The target is a PadR family transcriptional regulator from a Candidatus Bathyarchaeota archaeon.

Target sequence: MSENTHSELRRRFVRSFLDLIVLRMLLDEPLWGYRIMSRMMEAYGIKVGPPVIYPLLESLESEGLLECNEIYEGKRKRKVYNTTPLGVEKIKQFADVLGEFSGSV

Starting nanobody, numbered sequentially along the chain: QVKLEESGGGLVQAGRSLRLSCAASEHTDSFQAMGWFRQAPGKERESVAVISIKTGGTSYADSVKGRFTISRDNAKKTLYLQMNSLKPEDTAVYYCAALPRDGFLSFSWGQGTQVTVSS

Backbone model:
């Protein structure tokens, strides 16, 4: 498999499971929207903008998979997200599904 | 690979406390996250508590919030779950889990320790 094909498949994988990738990222440490976007570029070479990220974070929070806390840096208020135990359950379920496919391939 | 071994389970009366330990084959700072799961008879395994290693931040399932505390001791390579005000509903096999720094979604699991809460 060429490096171009491998990179394309990797990016496609990440984009297809963006919710799970974000849950995994926010298990490592709490982050706010801008940091999540920069970490996506840094880790995966994927540009994800505010129109994609913020609705995703809202959806995951509404499902109880993320929790949101407000912190202050000086006078500025930031929404910081972290993955909940329910979010960890979803990550574990995803890992199980991937394991089924890896064994089938 | 990472080895995890739980201990500290047993039979306790409702309202009492129990502390679970999970011995890891590596220092806990080598992981990205660690957590406790539990599985009651006839039910699916559920996540109970999680700790982010980098920040020390914790999060809990609603059913245990305020009663259970996850913590770790890096030098002793040990993860803990302090379980206070135990209820019969907490009866389950408790599993320690760790997410390695190099693993994307490859959780490591212990064999589990039985906790039984009698009324």
């Amino acid at each position: 498999m060429s490096e171009n094909t491998h990179s394309e498949l990797r990016r496609r994988f990440v984009r297809s499971f963006l919710d799970l990738i974000v849950l995994r990222m926010l298990l490592d440490e709490p982050l706010w929207g801008y940091r999540i976007m920069s970490r996506m570029m840094e880790a995966y070479g994927i540009k994800v903008g505010p129109p994609v990220i913020y609705p995703l974070l809202e959806s995951l929070e509404s499902e109880g998979l993320l929790e949101c806390n407000e912190i202050y840096e000086g006078k500025r208020k930031r929404k910081v997200y972290n993955t909940t135990p329910l979010g960890v359950e979803k990550i574990k379920q995803f890992a199980d599904v991937l394991g089924e496919f890896s064994g089938s391939v | 690979q990472v080895k995890l071994e739980e201990s500290g389970g047993g039979l306790v009366q409702a309202g009492r406390s129990l502390r679970l330990s999970c011995a890891a084959s590596e220092h806990t700072d080598s992981f990205q996250a660690m957590g406790w799961f539990r599985q009651a008879p006839g039910k699916e395994r559920e996540s109970v508590a999680v700790i982010s290693i980098k920040t020390g931040g914790t999060s809990y399932a609603d059913s245990v919030k305020g009663r259970f505390t996850i913590s770790r001791d890096n030098a002793k390579k040990t993860l803990y779950l302090q379980m206070n005000s135990l209820k019969p509903e907490d009866t389950a096999v408790y599993y320690c889990a760790a997410l390695p720094r190099d693993g994307f979604l490859s959780f490591s699991w212990g064999q589990g320790t039985q906790v039984t809460v009698s009324s």

All structures and effects on binding described here are computed predictions, not measurements.

## Candidate 1: P100S

P100S, in the binder's CDR3, gives a poorer predicted binder than the starting design, which serves as the first parent. Serine frees a backbone that proline constrains, but neither sequence is docked reliably, so contacts cannot explain the difference.

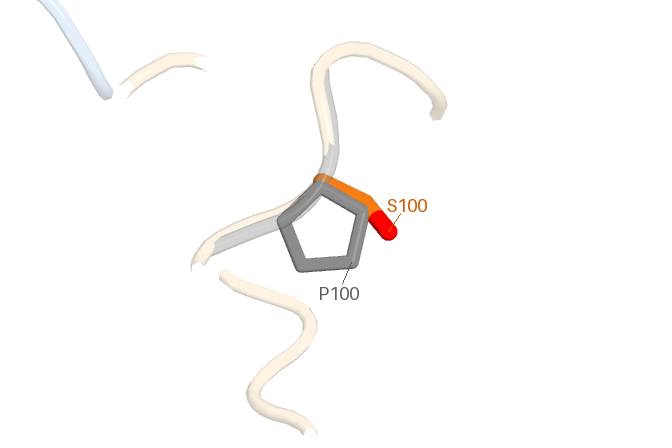
P100S, with the old side chain in gray and the new in orange; target residues, blue in these close-ups, are too distant to appear here. Throughout, dashed lines are the polar contacts of just the one model drawn; the text counts only contacts that most of the models share.

## Candidate 2: S59I

S59I in CDR2 is computed to be unfavorable. A branched hydrocarbon replaces a small hydroxyl side chain, and the binder's placement stays uncertain.

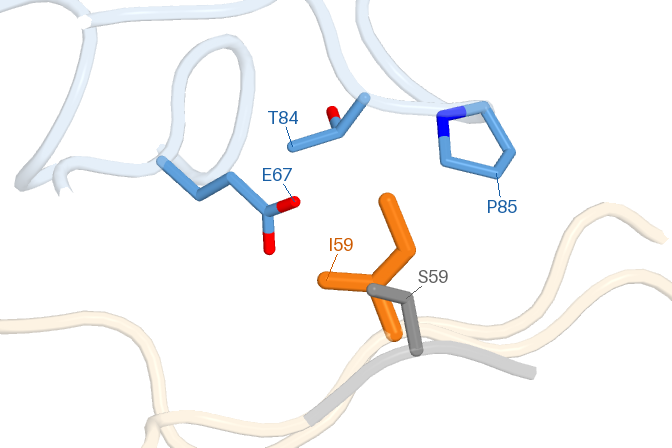
S59I with target E67, T84 and P85.

## Candidate 3: S52N, G103D, L105P

Combining S52N in CDR2 with G103D and L105P in CDR3 weakens predicted binding. The mutations add an amide, a negative charge and a backbone restraint, but no dependable complex emerges and their effects cannot be separated.

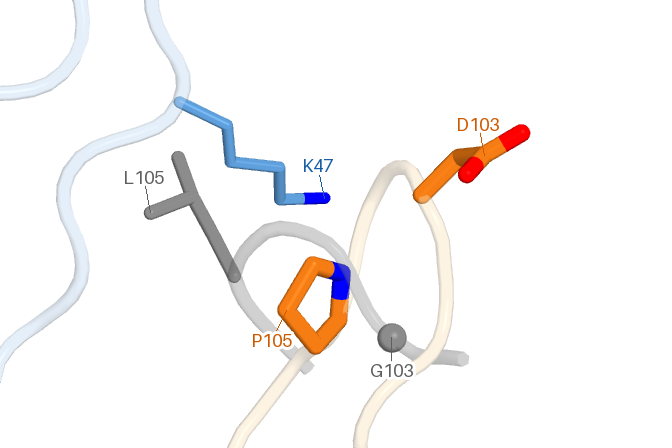
L105P and G103D with target K47.

## Candidate 4: L99S, P100W

The CDR3 pair L99S and P100W ranks lower than the parent. Trading leucine for a small polar residue and proline for a large aromatic leaves the docking unresolved.

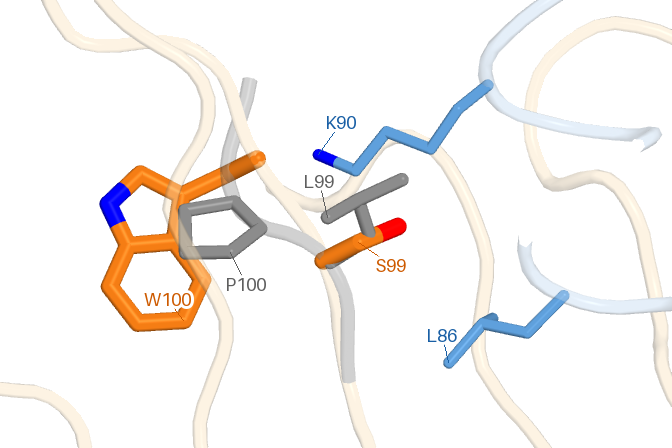
L99S and P100W with target L86 and K90.

## Candidate 5: F107W

F107W is expected to reduce affinity. It enlarges an aromatic side chain in CDR3, but without a trustworthy pose the loss cannot be traced to any contact.

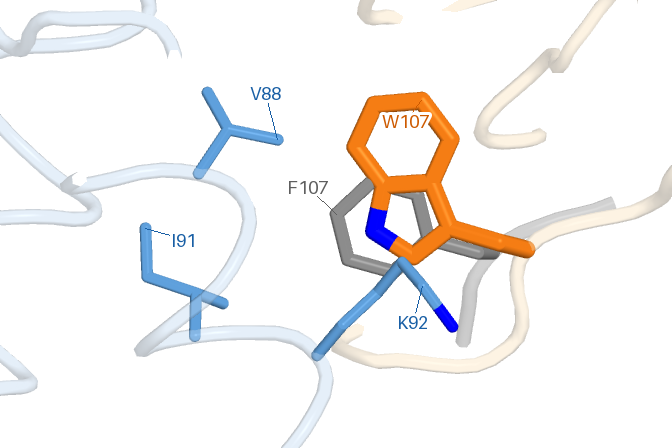
F107W with target V88, I91 and K92.

## Candidate 6: S59F

S59F makes a poorer predicted binder. Like isoleucine before it, phenylalanine adds hydrophobic bulk to this CDR2 position without settling the binder on the target.

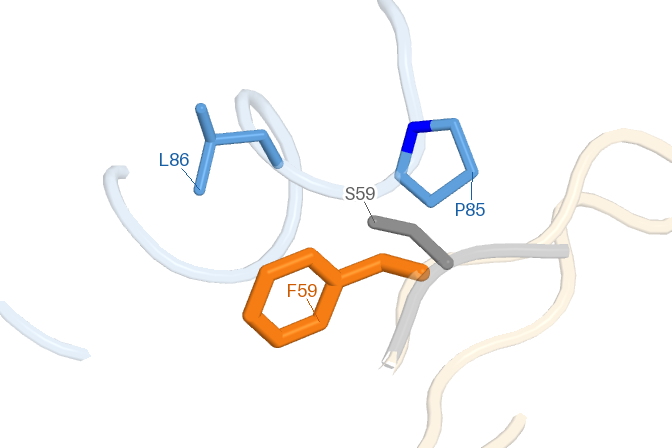
S59F with target P85 and L86.

## Candidate 7: L99Q

Predicted binding is weaker with L99Q. This polar substitution in CDR3 also yields no credible interface, and the starting design remains the parent.

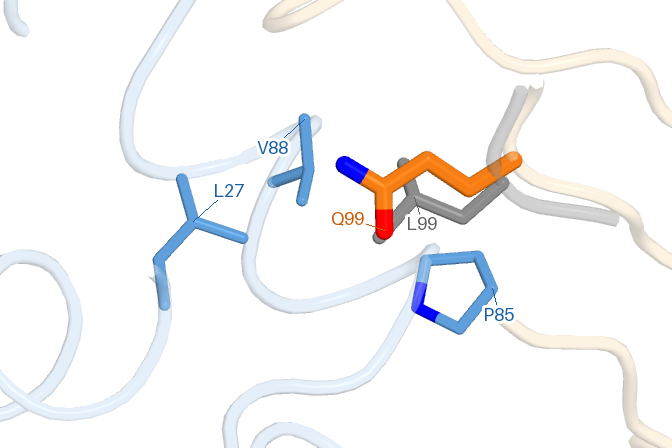
L99Q with target L27, P85 and V88.

## Candidate 8: Q32L

Q32L in CDR1 is expected to enhance affinity greatly. The binder now adopts a well-defined pose, in which L32 rests against R24, L27 and D28 on a target helix. Leucine probably suits this patch better than a polar amide because it can cover both L27 and the hydrocarbon portions of the charged side chains. This candidate becomes the parent.

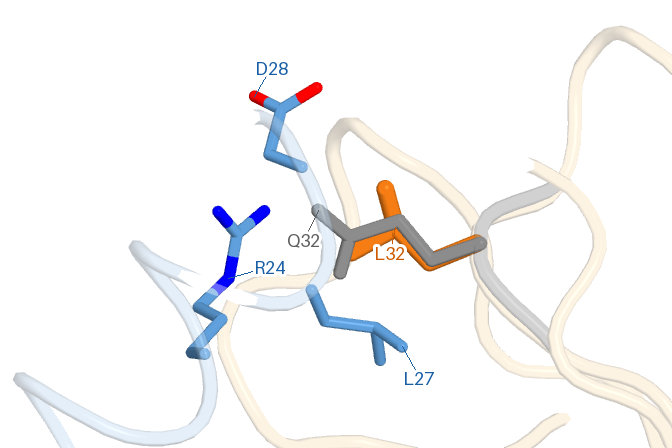
Q32L with target R24, L27 and D28.

## Candidate 9: L32N, R101F, L105S

Together, L32N in CDR1 and R101F and L105S in CDR3 rank far lower, and the defined pose is lost. In the parent, L32 covers the patch around target L27, R101 forms a salt bridge with target D28, and L105 lies against target R24, I91 and F94. Two hydrophobic side chains and a charge disappear at once, so no single mutation can be blamed.

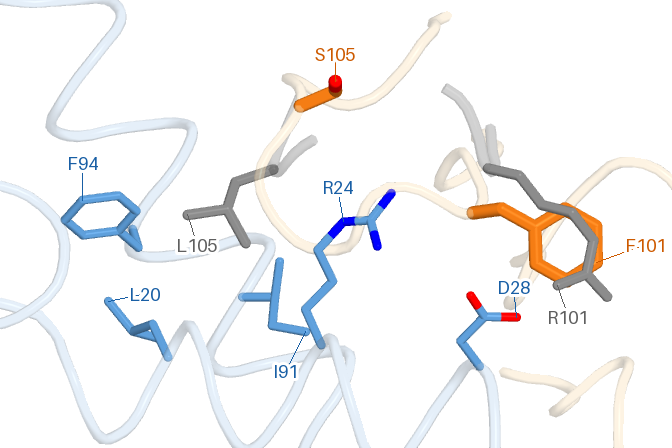
L105S and R101F with target L20, R24, D28, I91 and F94.

## Candidate 10: A33F, D102R, F104V

A33F in CDR1, with D102R and F104V in CDR3, is computed to be highly unfavorable. Docking again becomes uncertain. The parent's A33 contacts target V88, D102 only grazes target R24, and F104 meets target F13 and I21 while hydrogen bonding to R24 through the backbone. Crowding at 33, repulsion between arginines and reduced hydrophobic coverage at 104 are all plausible causes.

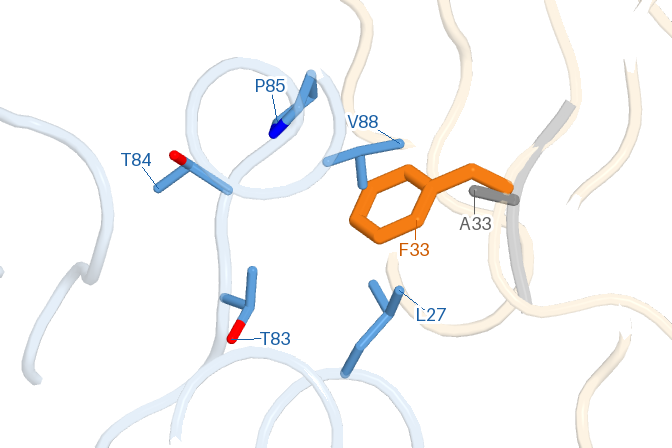
A33F with target L27, T83, T84, P85 and V88.

## Candidate 11: R101Y

R101Y alone gives a much poorer predicted binder. Tyrosine keeps the backbone hydrogen bond to target R24 but cannot form the salt bridge with target D28, and binder L99 loses contact with target I91. The positive charge at this CDR3 position therefore appears to matter considerably.

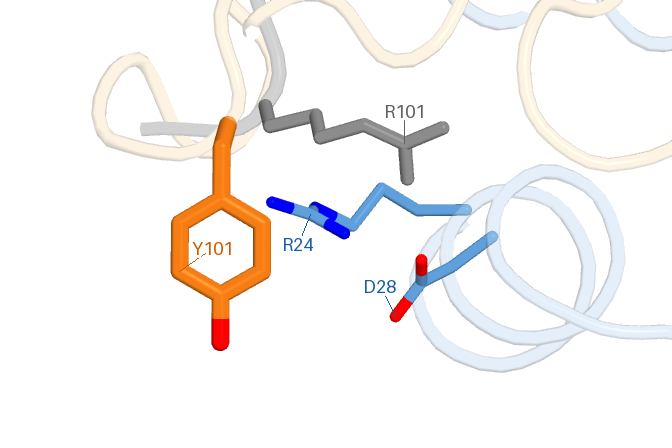
R101Y with target R24 and D28.

## Candidate 12: S52G, G57R, G103S

Predicted binding is stronger with S52G and G57R in CDR2 and G103S in CDR3. Residue 52, formerly brushing target L27 and the stretch around P85, now skims only L27. R57 reaches target P30 and hydrogen bonds to N82, while S103 turns a slight contact with target R24 into a backbone hydrogen bond.

The pose also shifts. Binder A33 moves from target V88 to L27, framework F37 moves from K92 to V88, framework S47 gains P85, and L32 leaves R24. The gain cannot be apportioned from this comparison, and all three mutations enter the new parent.

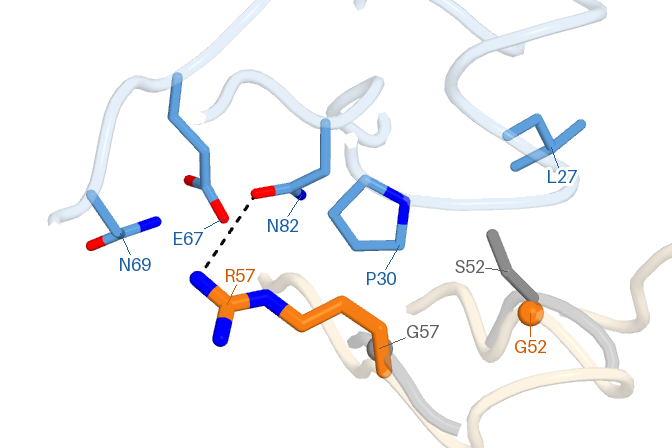
G57R and S52G with target L27, P30, E67, N69 and N82.

## Candidate 13: V50I, S59T

V50I and S59T, both in CDR2, are expected to reduce affinity sharply. Residue 50 keeps target V88 but loses P85, and residue 59 exchanges its hydrogen bond to target E67 for contact with P85. Binder I53 and K54 gain backbone hydrogen bonds to target D28, but the R101 salt bridge to that residue breaks, and L32 slips from target L27 to R24. Two added methyl groups seem enough to disturb a close fit.

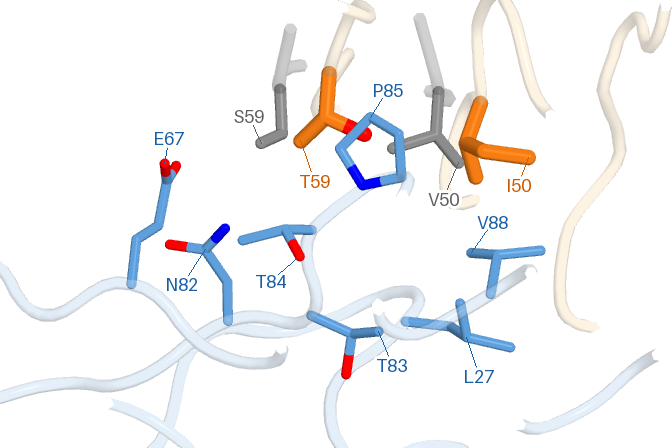
V50I and S59T with target L27, E67, P85 and V88.

## Candidate 14: G52S

Restoring serine through G52S ranks lower. S52 hydrogen bonds to the target backbone at L27 and D28, where glycine made only glancing contact with L27. However, binder T55 loses target P30, F104 loses its backbone hydrogen bond to R24, and L105 moves from F94 to L98. Glycine may allow a better overall seating, worth more than serine's extra bonds.

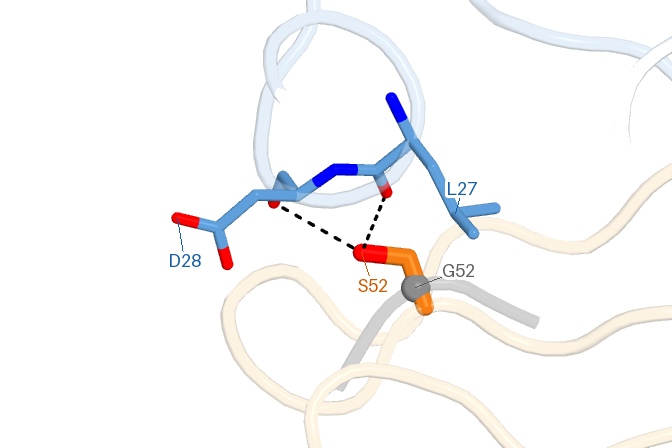
G52S with target L27 and D28.

## Candidate 15: L99A

With L99A, predicted binding is far weaker and the pose is no longer reliable. The parent's L99 makes only marginal contact with target L27, which does not explain so large a loss. The leucine may instead support the conformation of CDR3.

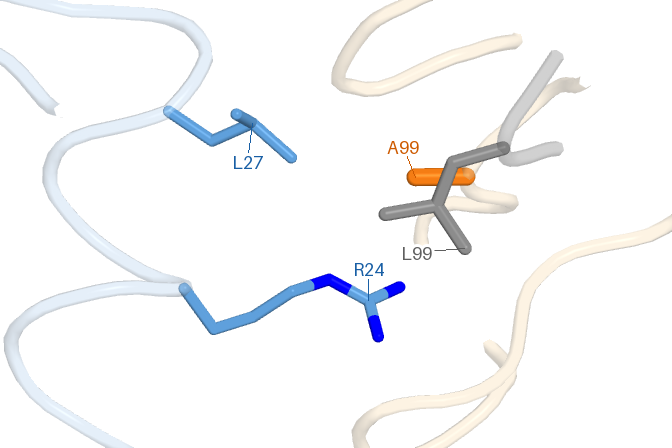
L99A with target R24 and L27.

## Candidate 16: R57G, S103P

R57G in CDR2 with S103P in CDR3 is a better predicted binder. Glycine gives up arginine's contacts with target P30 and N82, so these are dispensable in this combination. P103 sits against target R24 in place of serine's backbone hydrogen bond. Elsewhere, binder L32 regains target R24, V50 gains L27 and K54 gains D28, while T55 loses P30 and F104 loses I21 and its bond to R24.

Proline may stiffen CDR3 in a useful shape, although neither mutation is tested alone. Both are carried into the new parent.

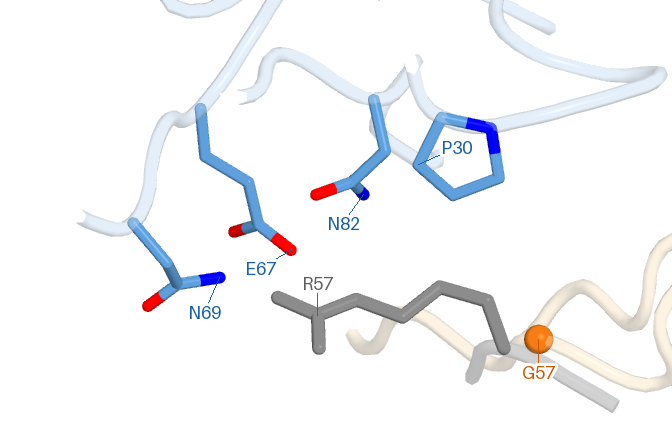
R57G with target P30, E67, N69 and N82.

## Candidate 17: F107W

In this parent, F107W is computed to be strongly unfavorable. Phenylalanine lies across target I91, K92 and A95, whereas tryptophan retains only the first two. The larger ring probably fits this helical surface less well, consistent with its lower rank in the starting design.

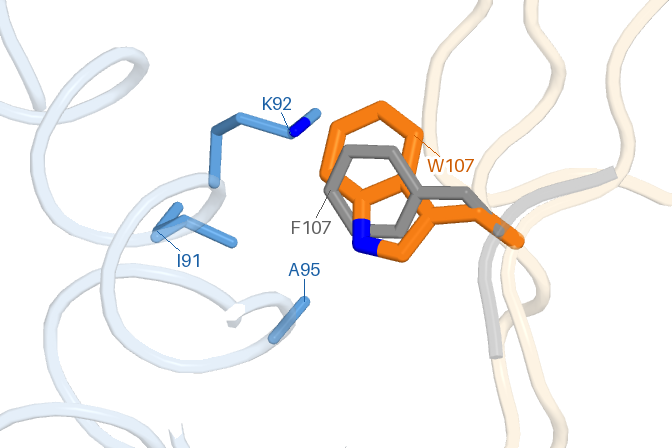
F107W with target I91, K92 and A95.

## Candidate 18: S59G

S59G weakens predicted binding. The hydrogen bond to target E67 disappears, leaving only faint contact with P85. Since isoleucine and phenylalanine also rank lower in the starting design, as does threonine when paired with V50I, the position seems to prefer serine's small size together with its hydroxyl.

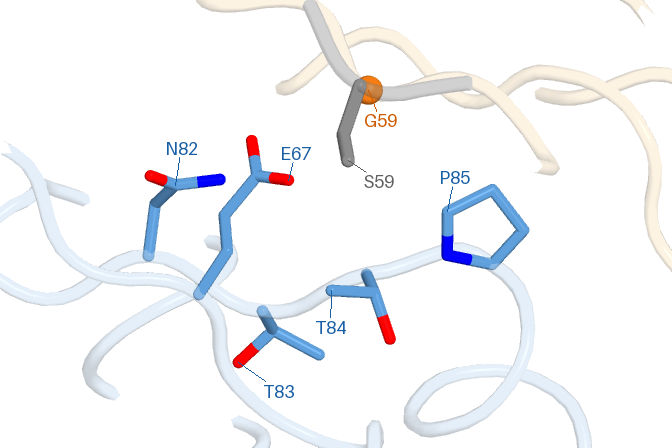
S59G with target E67, N82, T83, T84 and P85.

## The final design and the target's preferences

Candidate 16 is the best design overall. It differs from the start by Q32L, S52G and G103P, ranks far higher, and has a confidently modelled interface.

Final sequence: QVKLEESGGGLVQAGRSLRLSCAASEHTDSFLAMGWFRQAPGKERESVAVIGIKTGGTSYADSVKGRFTISRDNAKKTLYLQMNSLKPEDTAVYYCAALPRDPFLSFSWGQGTQVTVSS

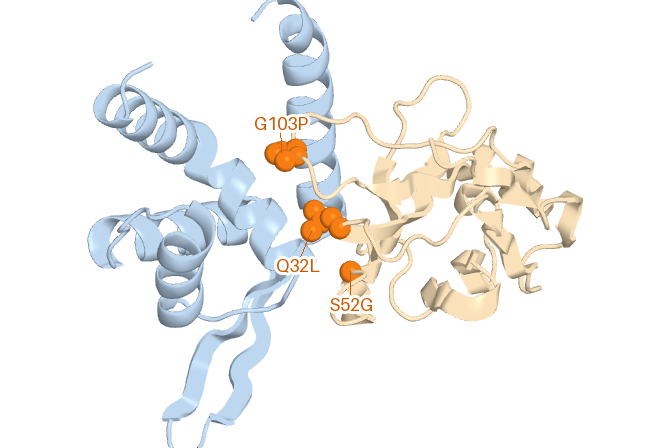
The final complex, with the target in pale blue, the binder in pale orange and side chains that differ from the start as orange spheres.

The predictions favor a binder that combines hydrophobic and charged contacts around target R24, L27 and D28. Leucine at binder position 32 covers this patch, with A33 and V50 also against L27. Arginine at 101 pairs with target D28, while the backbone at 100 and 101 hydrogen bonds to R24, and P103 rests on it.

A second, largely hydrophobic surface favors closely fitting side chains. Binder V50, F37 and S47 cover target P85 and V88, F107 spans I91, K92 and A95, and F104 meets F13 and L98. At the edges, binder S59 and K65 engage target E67, and K54 pairs with target E29, though it lies near the like charge of R39. Glycine at 52 and leucine at 99 are also preferred, despite little direct contact.

The predictions argue against a polar amide at 32, loss of the charge at 101, shortening L99, enlarging F107, replacing S59, or adding bulk at 50 and 59 together. A new hydrogen bond is not necessarily a gain if it comes with a rearrangement of these core contacts.